Target, fructose-bisphosphate aldolase from Pseudomonas (possibly a single domain of it): MNTQNRYIPLSTNFTTIPVLVIDTNASLDDLQTSAYQRLQAASDLLETMTCVSLVTTCDKDFTHVTNAAYLLVREGCDLLQLVQQRTMALSRQVAQ

Starting design, an 81-residue minibinder: SEAEKLLKFKNAKEALEEIFKIAKNKKKRKELIKFYQDNQDKFKEKFSPYEAYGIKLFIAIIAFVSDEELRKLGIKILKSN

Folding the sequences together gives this model.
């Protein structure tokens, strides 16, 4: 039996049935770390591109780089949204 | 402009999706990147700090791989707070 509340699909599946999910039982720290890792990877990609000599870029290079960056940043934002929701729920629980 | 709707989305993932859709059209990239550059403070006000940072990174990457003129704009965007 799938417990739909435990698993939230990533917005980057682009499939009929989601394959990649966020396990909401993960700790707040692990969710934040995973989001940071995605954003850091995108930042490192950009840093590397500034260090290499790009004589020319073609449409294929644009597509490859921007597809990879989109996945990283969008997944990072999915995780951050969950962190925000969890933080707000904890605040309500403590106040009550 | 088409980019103005980016500030109307409720969450960063919708904005990122629209940014990517616009950026696939080579003719629209300059306007998109300049709109972001001119409105960075509004993005920082609308989205959480890390979400705003993610949008900034994606715009800078798009600019950097587009052409030489836009690459310079991407570097300026990356250096701005």
């Amino acid at each position: 039996m799938n417990t739909q509340n435990r698993y939230i699909p990533l917005s980057t599946n682009f499939t009929t049935i989601p394959v990649l999910v966020i396990d909401t039982n993960a700790s707040l720290d692990d969710l934040q770390t995973s989001a940071y890792q995605r954003l850091q990877a995108a930042s490192d990609l950009l840093e590397t591109m500034t260090c290499v000599s790009l004589v020319t870029t073609c449409d294929k290079d644009f597509t490859h780089v921007t597809n990879a960056a989109y996945l990283l940043v969008r997944e990072g934002c999915d995780l951050l949204q969950l962190v925000q929701q969890r933080t707000m729920a904890l605040s309500r629980q403590v106040a009550q | 402009s088409e980019a103005e709707k980016l500030l109307k989305f409720k969450n960063a993932k919708e904005a990122l999706e629209e940014i990517f859709k616009i950026a696939k059209n080579k003719k629209k990239r300059k306007e998109l990147i300049k709109f972001y550059q001119d409105n960075q403070d509004k993005f920082k006000e609308k989205f959480s700090p890390y979400e705003a940072y993610g949008i900034k990174l994606f715009i800078a990457i798009i600019a950097f791989v587009s052409d030489e003129e836009l690459r310079k704009l991407g570097i300026k965007i990356l250096k701005s707070n």

The site was a mostly helical, largely hydrophobic surface of the target. Leu39, Leu46, Met49, Phe62, Tyr70, Val73 and Cys77 formed much of it, with loop residues Val52 and Leu54 at one end and polar Arg74, Asp78 and Gln81 at the other. The binder laid helix 4 along this surface, with further contacts from helices 2, 3 and 5.

All structures and outcomes here were computed, and none was measured in an assay. Each variant was built on and compared with the template, meaning the best design up to that point, and its substitutions were kept only if it improved on that design.

Binder Ala12, in helix 2, was changed to Glu. The alanine had only grazed target Cys77. The substitution was predicted to make the design bind worse. Glu12 rested against Cys77, while binder Phe58 lost target Thr66. A carboxylate may have been a poor partner for the fairly nonpolar cysteine.

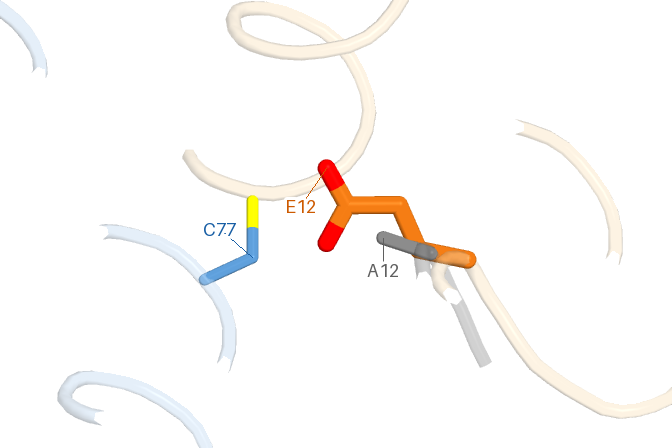
Ala12 to Glu beside target Cys77, with the old side chain in gray, the new one in orange and target residues in blue. Dashes in these pictures mark polar contacts in a single prediction; the text goes by what most predictions agree on, which may be fewer bonds.

Binder Phe64, in helix 4, was changed to Val. The ring had lain against target Leu46, Met49, Thr50 and Leu54. This variant was expected to bind more tightly, and it became the template. Val64 kept all those contacts except Leu54, which binder Glu68 picked up. Binder Arg71 gained a hydrogen bond to the backbone of target Met49, and binder Ala60 reached target Leu46. The smaller side chain probably let its neighbours settle closer to the target.

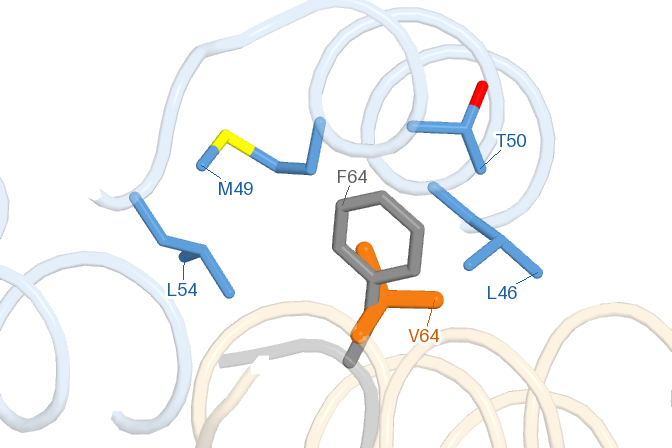
Phe64 to Val, with target Leu46, Met49, Thr50 and Leu54.

Binder Val65, which sat in helix 4 against the target's Met49, Phe62 and Val65, was changed to Met. The modelled interface was plausibly as stable as before, so the valine stayed. Methionine kept the same partners and also reached target Asp61, suggesting that there was room for a longer hydrophobic side chain but little to gain from it.

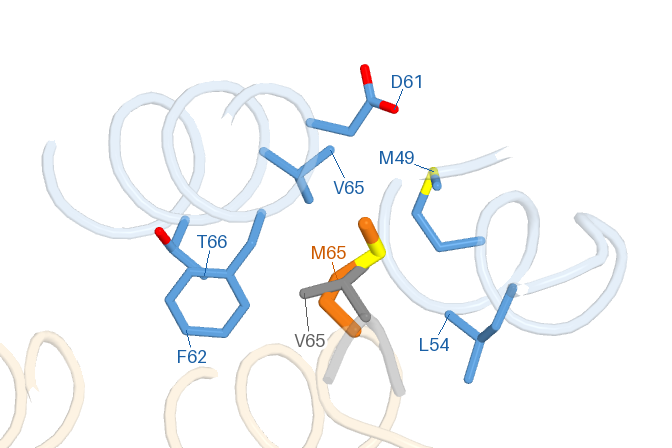
Val65 to Met, with the target's Met49, Asp61, Phe62 and Val65.

The binder's Arg29 to Val and Arg71 to Lys were made together. Arg29, in helix 3, had leaned on target Phe62. Arg71, in helix 5, had hydrogen-bonded to the backbone of target Met49, Thr50 and Val52 and touched Thr50 and Leu54. The pair made predicted binding far worse. Val29 had no steady target contact, and Lys71 lost the bond to Met49. Lysine cannot span as many backbone carbonyls as arginine, though either substitution could have been responsible.

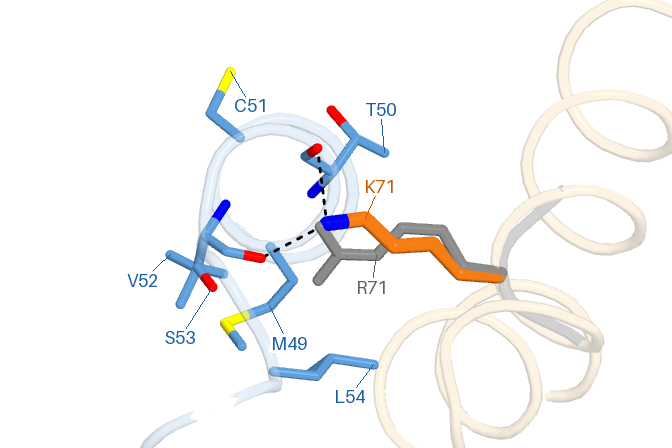
Arg71 to Lys, with target Met49, Thr50, Val52 and Leu54.

Binder Leu16 was changed to Asn and Leu57 to Val. Leu16, in helix 2, had touched target Val73 and Arg74, and Leu57, in helix 4, target Ser43. The variant was expected to bind more weakly than the template. Asn16 kept only Val73, and Val57 shifted to target Ala42. A polar amide on a hydrophobic patch was a plausible cost, but this variant did not separate the two substitutions.

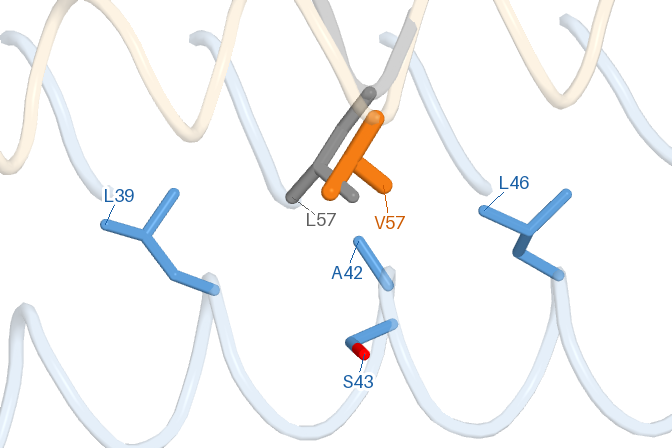
Leu57 to Val, with target Leu39, Ala42, Ser43 and Leu46.

Binder Ala12 was changed to Val, and the loop residue Asp67 to Leu. They had made only glancing contact with target Cys77 and Leu54, respectively. The computed interface was much less stable. Val12 met Cys77 and Leu67 met target Leu54 and Thr57, while binder Glu68 lost Leu54. The added contacts did not explain the drop, although removing an aspartate just before helix 5 might have unsettled the start of that helix.

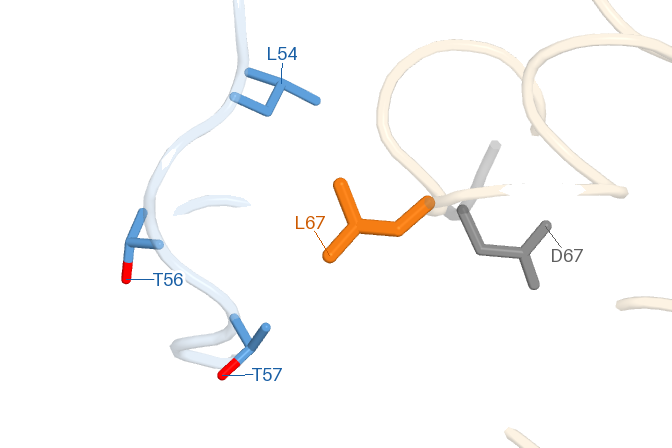
Asp67 to Leu, with target Leu54, Thr56 and Thr57.

Binder Arg71, with its hydrogen bonds to the target backbone from Met49 to Val52, was changed on its own to Met. This made the design bind far worse in the prediction. Met71 touched only target Leu54, and binder Glu68 lost that residue. Methionine is long but its side chain donates no hydrogen bonds, so the guanidinium group was probably what anchored this end of the interface.

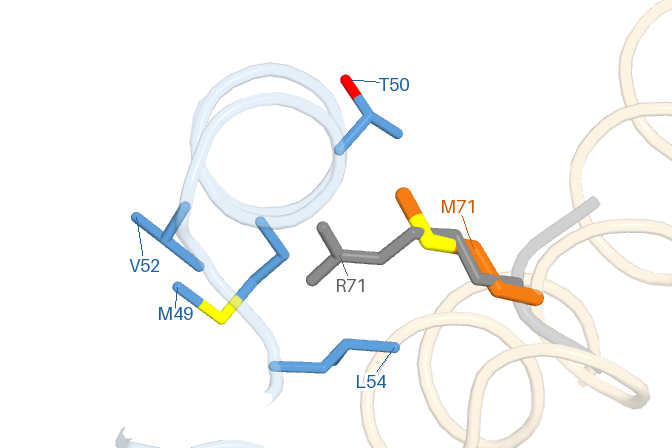
Arg71 to Met, with target Met49, Thr50, Val52 and Leu54.

The binder's Val65 to Ile was combined with Arg71 to Gln. The valine had touched the target's Met49, Phe62 and Val65, and the arginine had held the nearby target backbone. Much weaker binding was expected of this variant. Ile65 lost Met49, and Gln71 kept only target Leu54, with no backbone hydrogen bonds. Glutamine was probably too short to replace arginine, and Ile65 may have added to the loss.

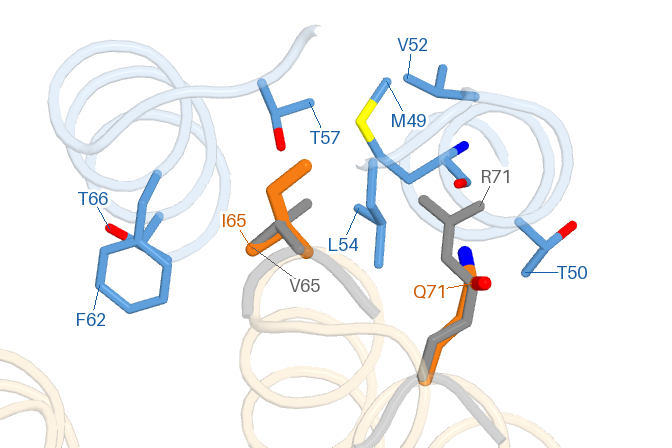
Val65 to Ile and Arg71 to Gln, with target Met49, Thr50, Val52, Leu54 and Phe62.

Binder Arg29 was changed to Glu and Glu68, in helix 5, to Lys. They had rested on target Phe62 and Leu54, respectively. The predicted interface was far less stable after these charge reversals. Glu29 made no lasting contact, Lys68 hardly reached Leu54, and binder Lys26 lost a salt bridge to target Asp59. A negative charge near that aspartate may have been unfavorable, but Lys68 could also have contributed.

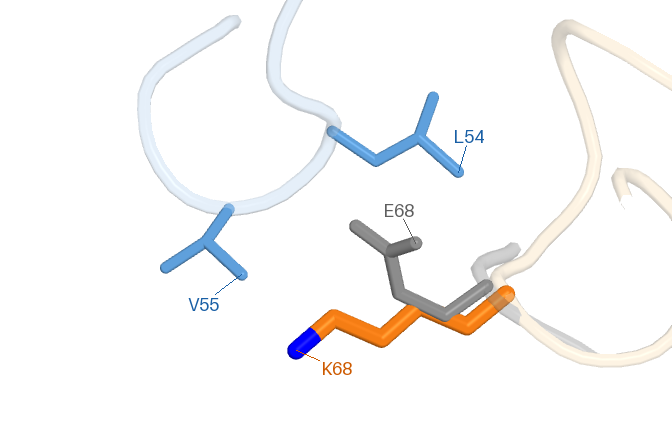
Glu68 to Lys, with target Leu54 and Val55.

Binder Ala12, just brushing target Cys77, was changed to Leu, and Ala60, against target Leu46, to Pro. Together they made predicted binding much worse. Leu12 lay on Cys77 and Pro60 stayed on Leu46, but binder Val64 lost target Thr50. Proline may have distorted helix 4, though larger residues at position 12 had also appeared only in poorer variants.

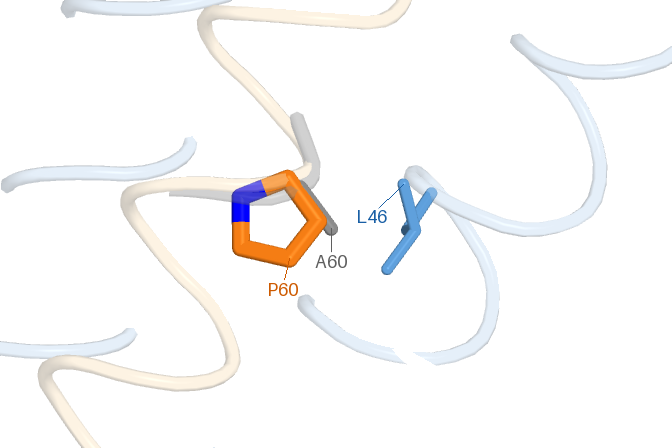
Ala60 to Pro, with target Leu46.

In helix 4, binder Phe58 was changed to Pro and Ala60 to Gln. Phe58 had covered target Thr66, Ala69 and Tyr70, and Ala60 had touched target Leu46. The variant was expected to bind far more weakly. It could not be placed reliably on the target, so its contacts were unknown. Trading a central aromatic ring for a helix-breaking residue was a likely cause, although Gln60 was not tested alone.

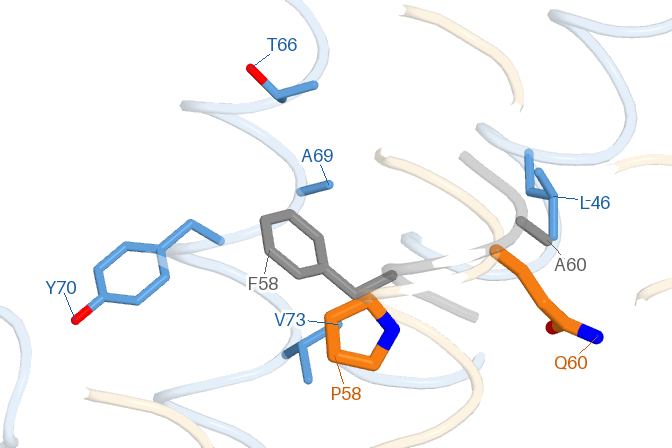
Phe58 to Pro and Ala60 to Gln, with target Leu46, Thr66, Ala69, Tyr70 and Val73.

In helix 2, binder Lys13 was changed to Tyr and Phe20 to Ile. Lys13 had touched target Arg74, formed a salt bridge with Asp78 and hydrogen-bonded to Gln81. Phe20 had spanned target Thr66, Asn67 and Tyr70. The modelled interface was less stable. Tyr13 kept only Arg74 and Ile20 only Tyr70. Both covered less of the target, and either might have accounted for the decline.

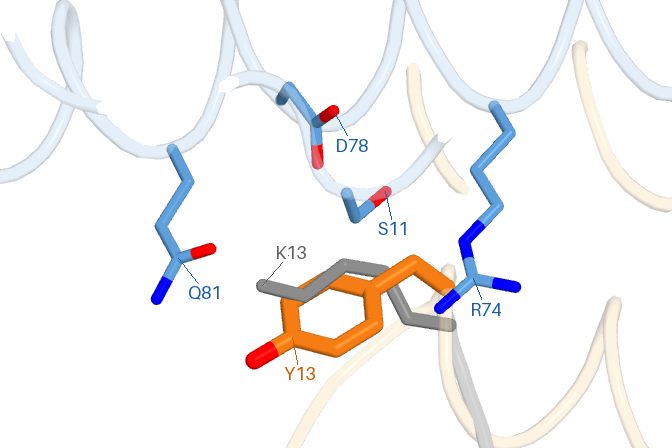
Lys13 to Tyr, with target Ser11, Arg74, Asp78 and Gln81.

Binder Phe58 was changed to Glu and Arg71 to Thr, replacing the ring on target Ala69 and Tyr70 and the side chain that held the target backbone around Thr50. The predicted effect on binding was severely negative, and no dependable binding arrangement emerged. A charge facing a hydrophobic surface and a side chain too short to reach the backbone could each have done harm.

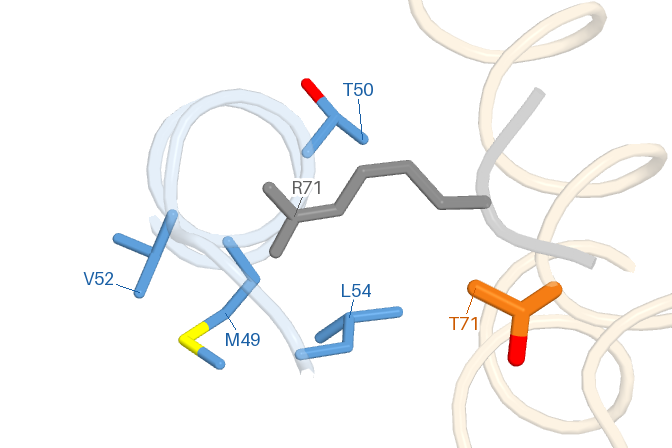
Arg71 to Thr, with target Met49, Thr50, Val52 and Leu54.

Binder Tyr50, which touched target Leu80 from helix 4, was changed to Trp. The variant was expected to bind about as tightly as the template and was not kept. The larger ring added target Tyr36 and Leu39, but extra coverage at this edge of the site apparently counted for little.

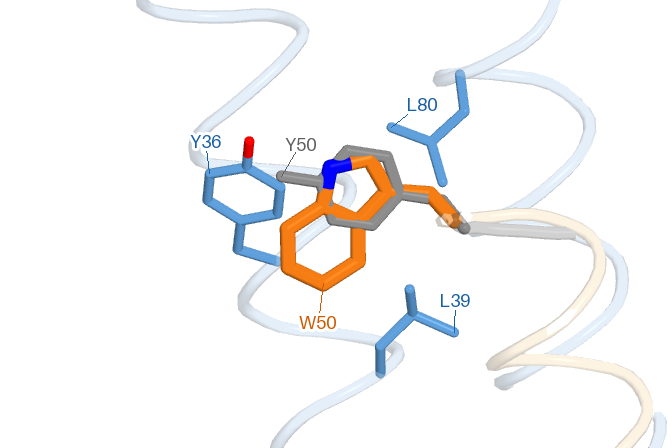
Tyr50 to Trp, with target Tyr36, Leu39 and Leu80.

The binder's Leu57 to Val was paired with Glu68 to Asp. The old residues had touched target Ser43 and Leu54, respectively. The computed interface was about as stable as before. Val57 again moved to target Ala42, Asp68 had no steady contact, and binder Tyr53 gained a hydrogen bond to Ser43. Glu68's contact therefore seemed dispensable, and Asn16 became the likelier cause of the earlier loss involving Val57.

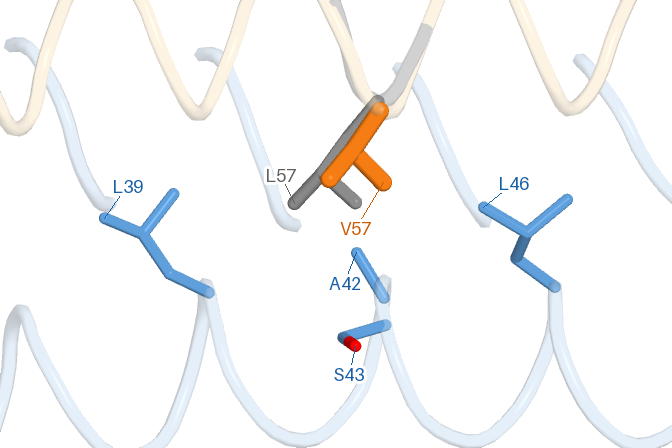
Leu57 to Val, with target Leu39, Ala42, Ser43 and Leu46.

Binder Tyr50, on target Leu80, was changed to Glu, and Leu57, on target Ser43, to Ile. The pair made no real difference to predicted binding. Glu50 still touched Leu80, and Ile57 reached target Ala42, Ser43 and Leu46. Both positions appeared tolerant, unless a gain at one masked a loss at the other.

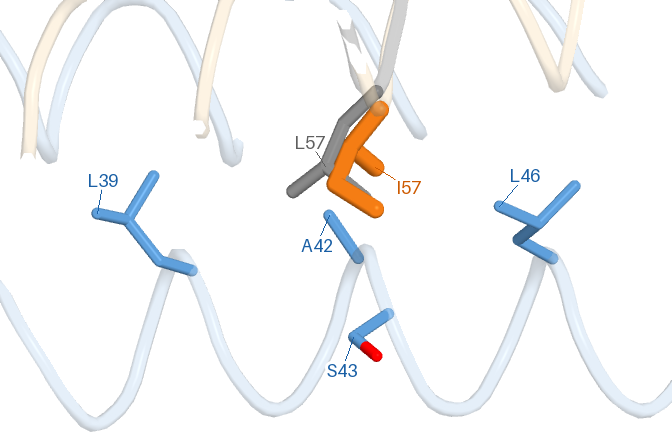
Leu57 to Ile, with target Leu39, Ala42, Ser43 and Leu46.

Binder Lys13 was changed to Ile and Gly54, in helix 4, to Met. The lysine had engaged target Arg74, Asp78 and Gln81, while the glycine had scarcely reached target Leu39 and Val73. This variant was expected to bind more tightly, and both substitutions entered the template. Met54 reached target Arg38, Leu39, Val73, Gly76 and Cys77. Ile13 gave up the lysine's polar bonds but lay against target Ser11, Arg74, Cys77 and Asp78, and binder Asn11 hydrogen-bonded to Gln81. Filling the space beside the glycine was an attractive explanation, but neither substitution was tested alone.

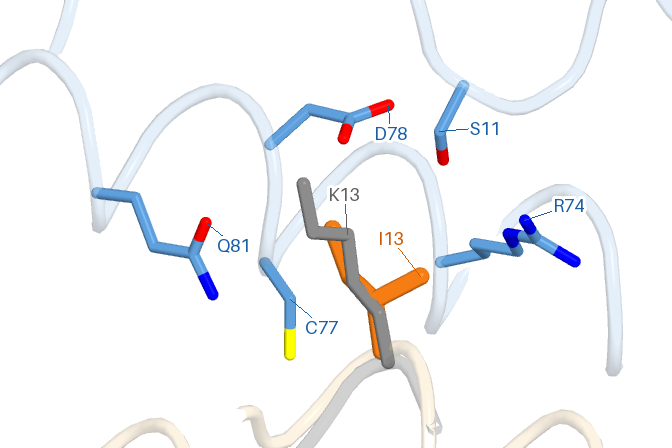
Lys13 to Ile, with target Ser11, Arg74, Cys77, Asp78 and Gln81.

Binder Leu16, now against target Val73 and Cys77, was changed to Phe, and Tyr53, against target Leu39, to Ile. The modelled interface was plausibly as stable as before, and the template was unchanged. Phe16 added target Tyr70 and Arg74, and Ile53 kept Leu39. Binder Glu17 gained a salt bridge to Arg74, but binder Asn11 and Glu51 lost their hydrogen bonds to target Gln81. Gains and losses may have cancelled.

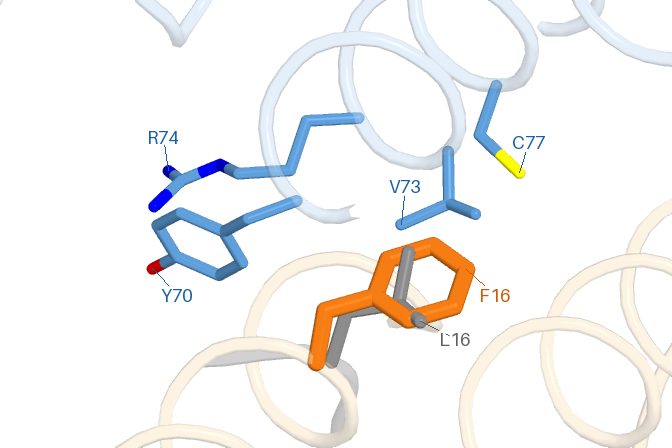
Leu16 to Phe, with target Tyr70, Val73, Arg74 and Cys77.

Binder Val64, on target Leu46, Met49 and Thr50, was changed back to Phe. This made predicted binding worse, and the valine was retained. Phe64 touched the same residues, but binder Arg71 lost both its backbone hydrogen bond and its packing with Thr50. As in the starting design, the bulky ring seemed to hinder the arginine's approach.

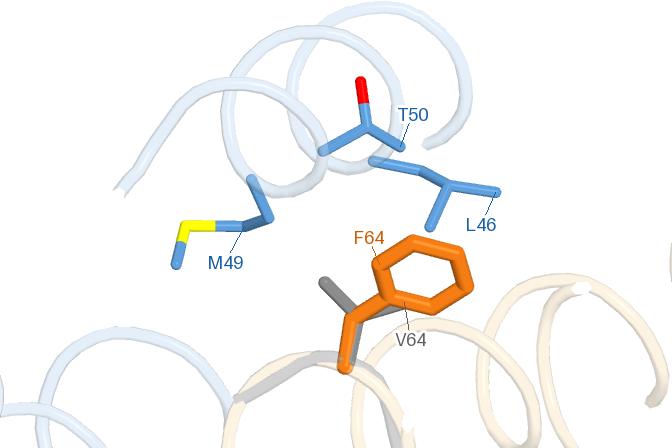
Val64 to Phe, with target Leu46, Met49 and Thr50.

The best design overall carried Lys13 to Ile, Gly54 to Met and Phe64 to Val. It was predicted to bind far better than the starting design, with a confidently modelled interface.

Final design: SEAEKLLKFKNAIEALEEIFKIAKNKKKRKELIKFYQDNQDKFKEKFSPYEAYMIKLFIAIIAVVSDEELRKLGIKILKSN

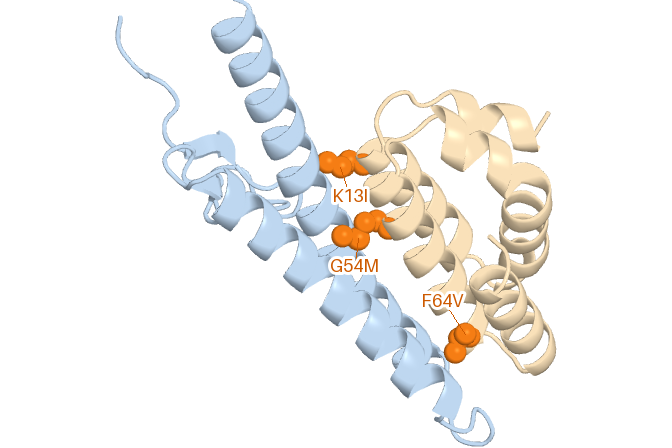
The final complex, with the target in pale blue, the binder in pale orange and the side chains that differ from the start as orange spheres.

The predictions favored a hydrophobic face on binder helix 4, anchored at one end by Arg71. That arginine hydrogen-bonded to the backbone of target Met49, Thr50 and Val52, and every variant lacking it fared far worse. Nearby, binder position 64 did better with small valine than with phenylalanine, and position 65 accepted valine or methionine. Binder Phe58, Ile61 and Ile62 covered the target's central hydrophobic surface, although none was changed in isolation. At the other end, the predictions favored binder Met54, between target Leu39 and Val73, together with Ile13 near target Cys77.

Binder positions 16 and 57 accommodated several hydrophobic side chains, and positions 50 and 53 seemed permissive. On the evidence of paired substitutions, Phe20 and Arg29 were best left in place. The predictions argued against enlarging Ala12 and, less directly, against proline in helix 4, polar residues at 16 or 58, leucine at 67 and the combined charge reversals at 29 and 68. Touching more of the target was not enough by itself to improve predicted binding.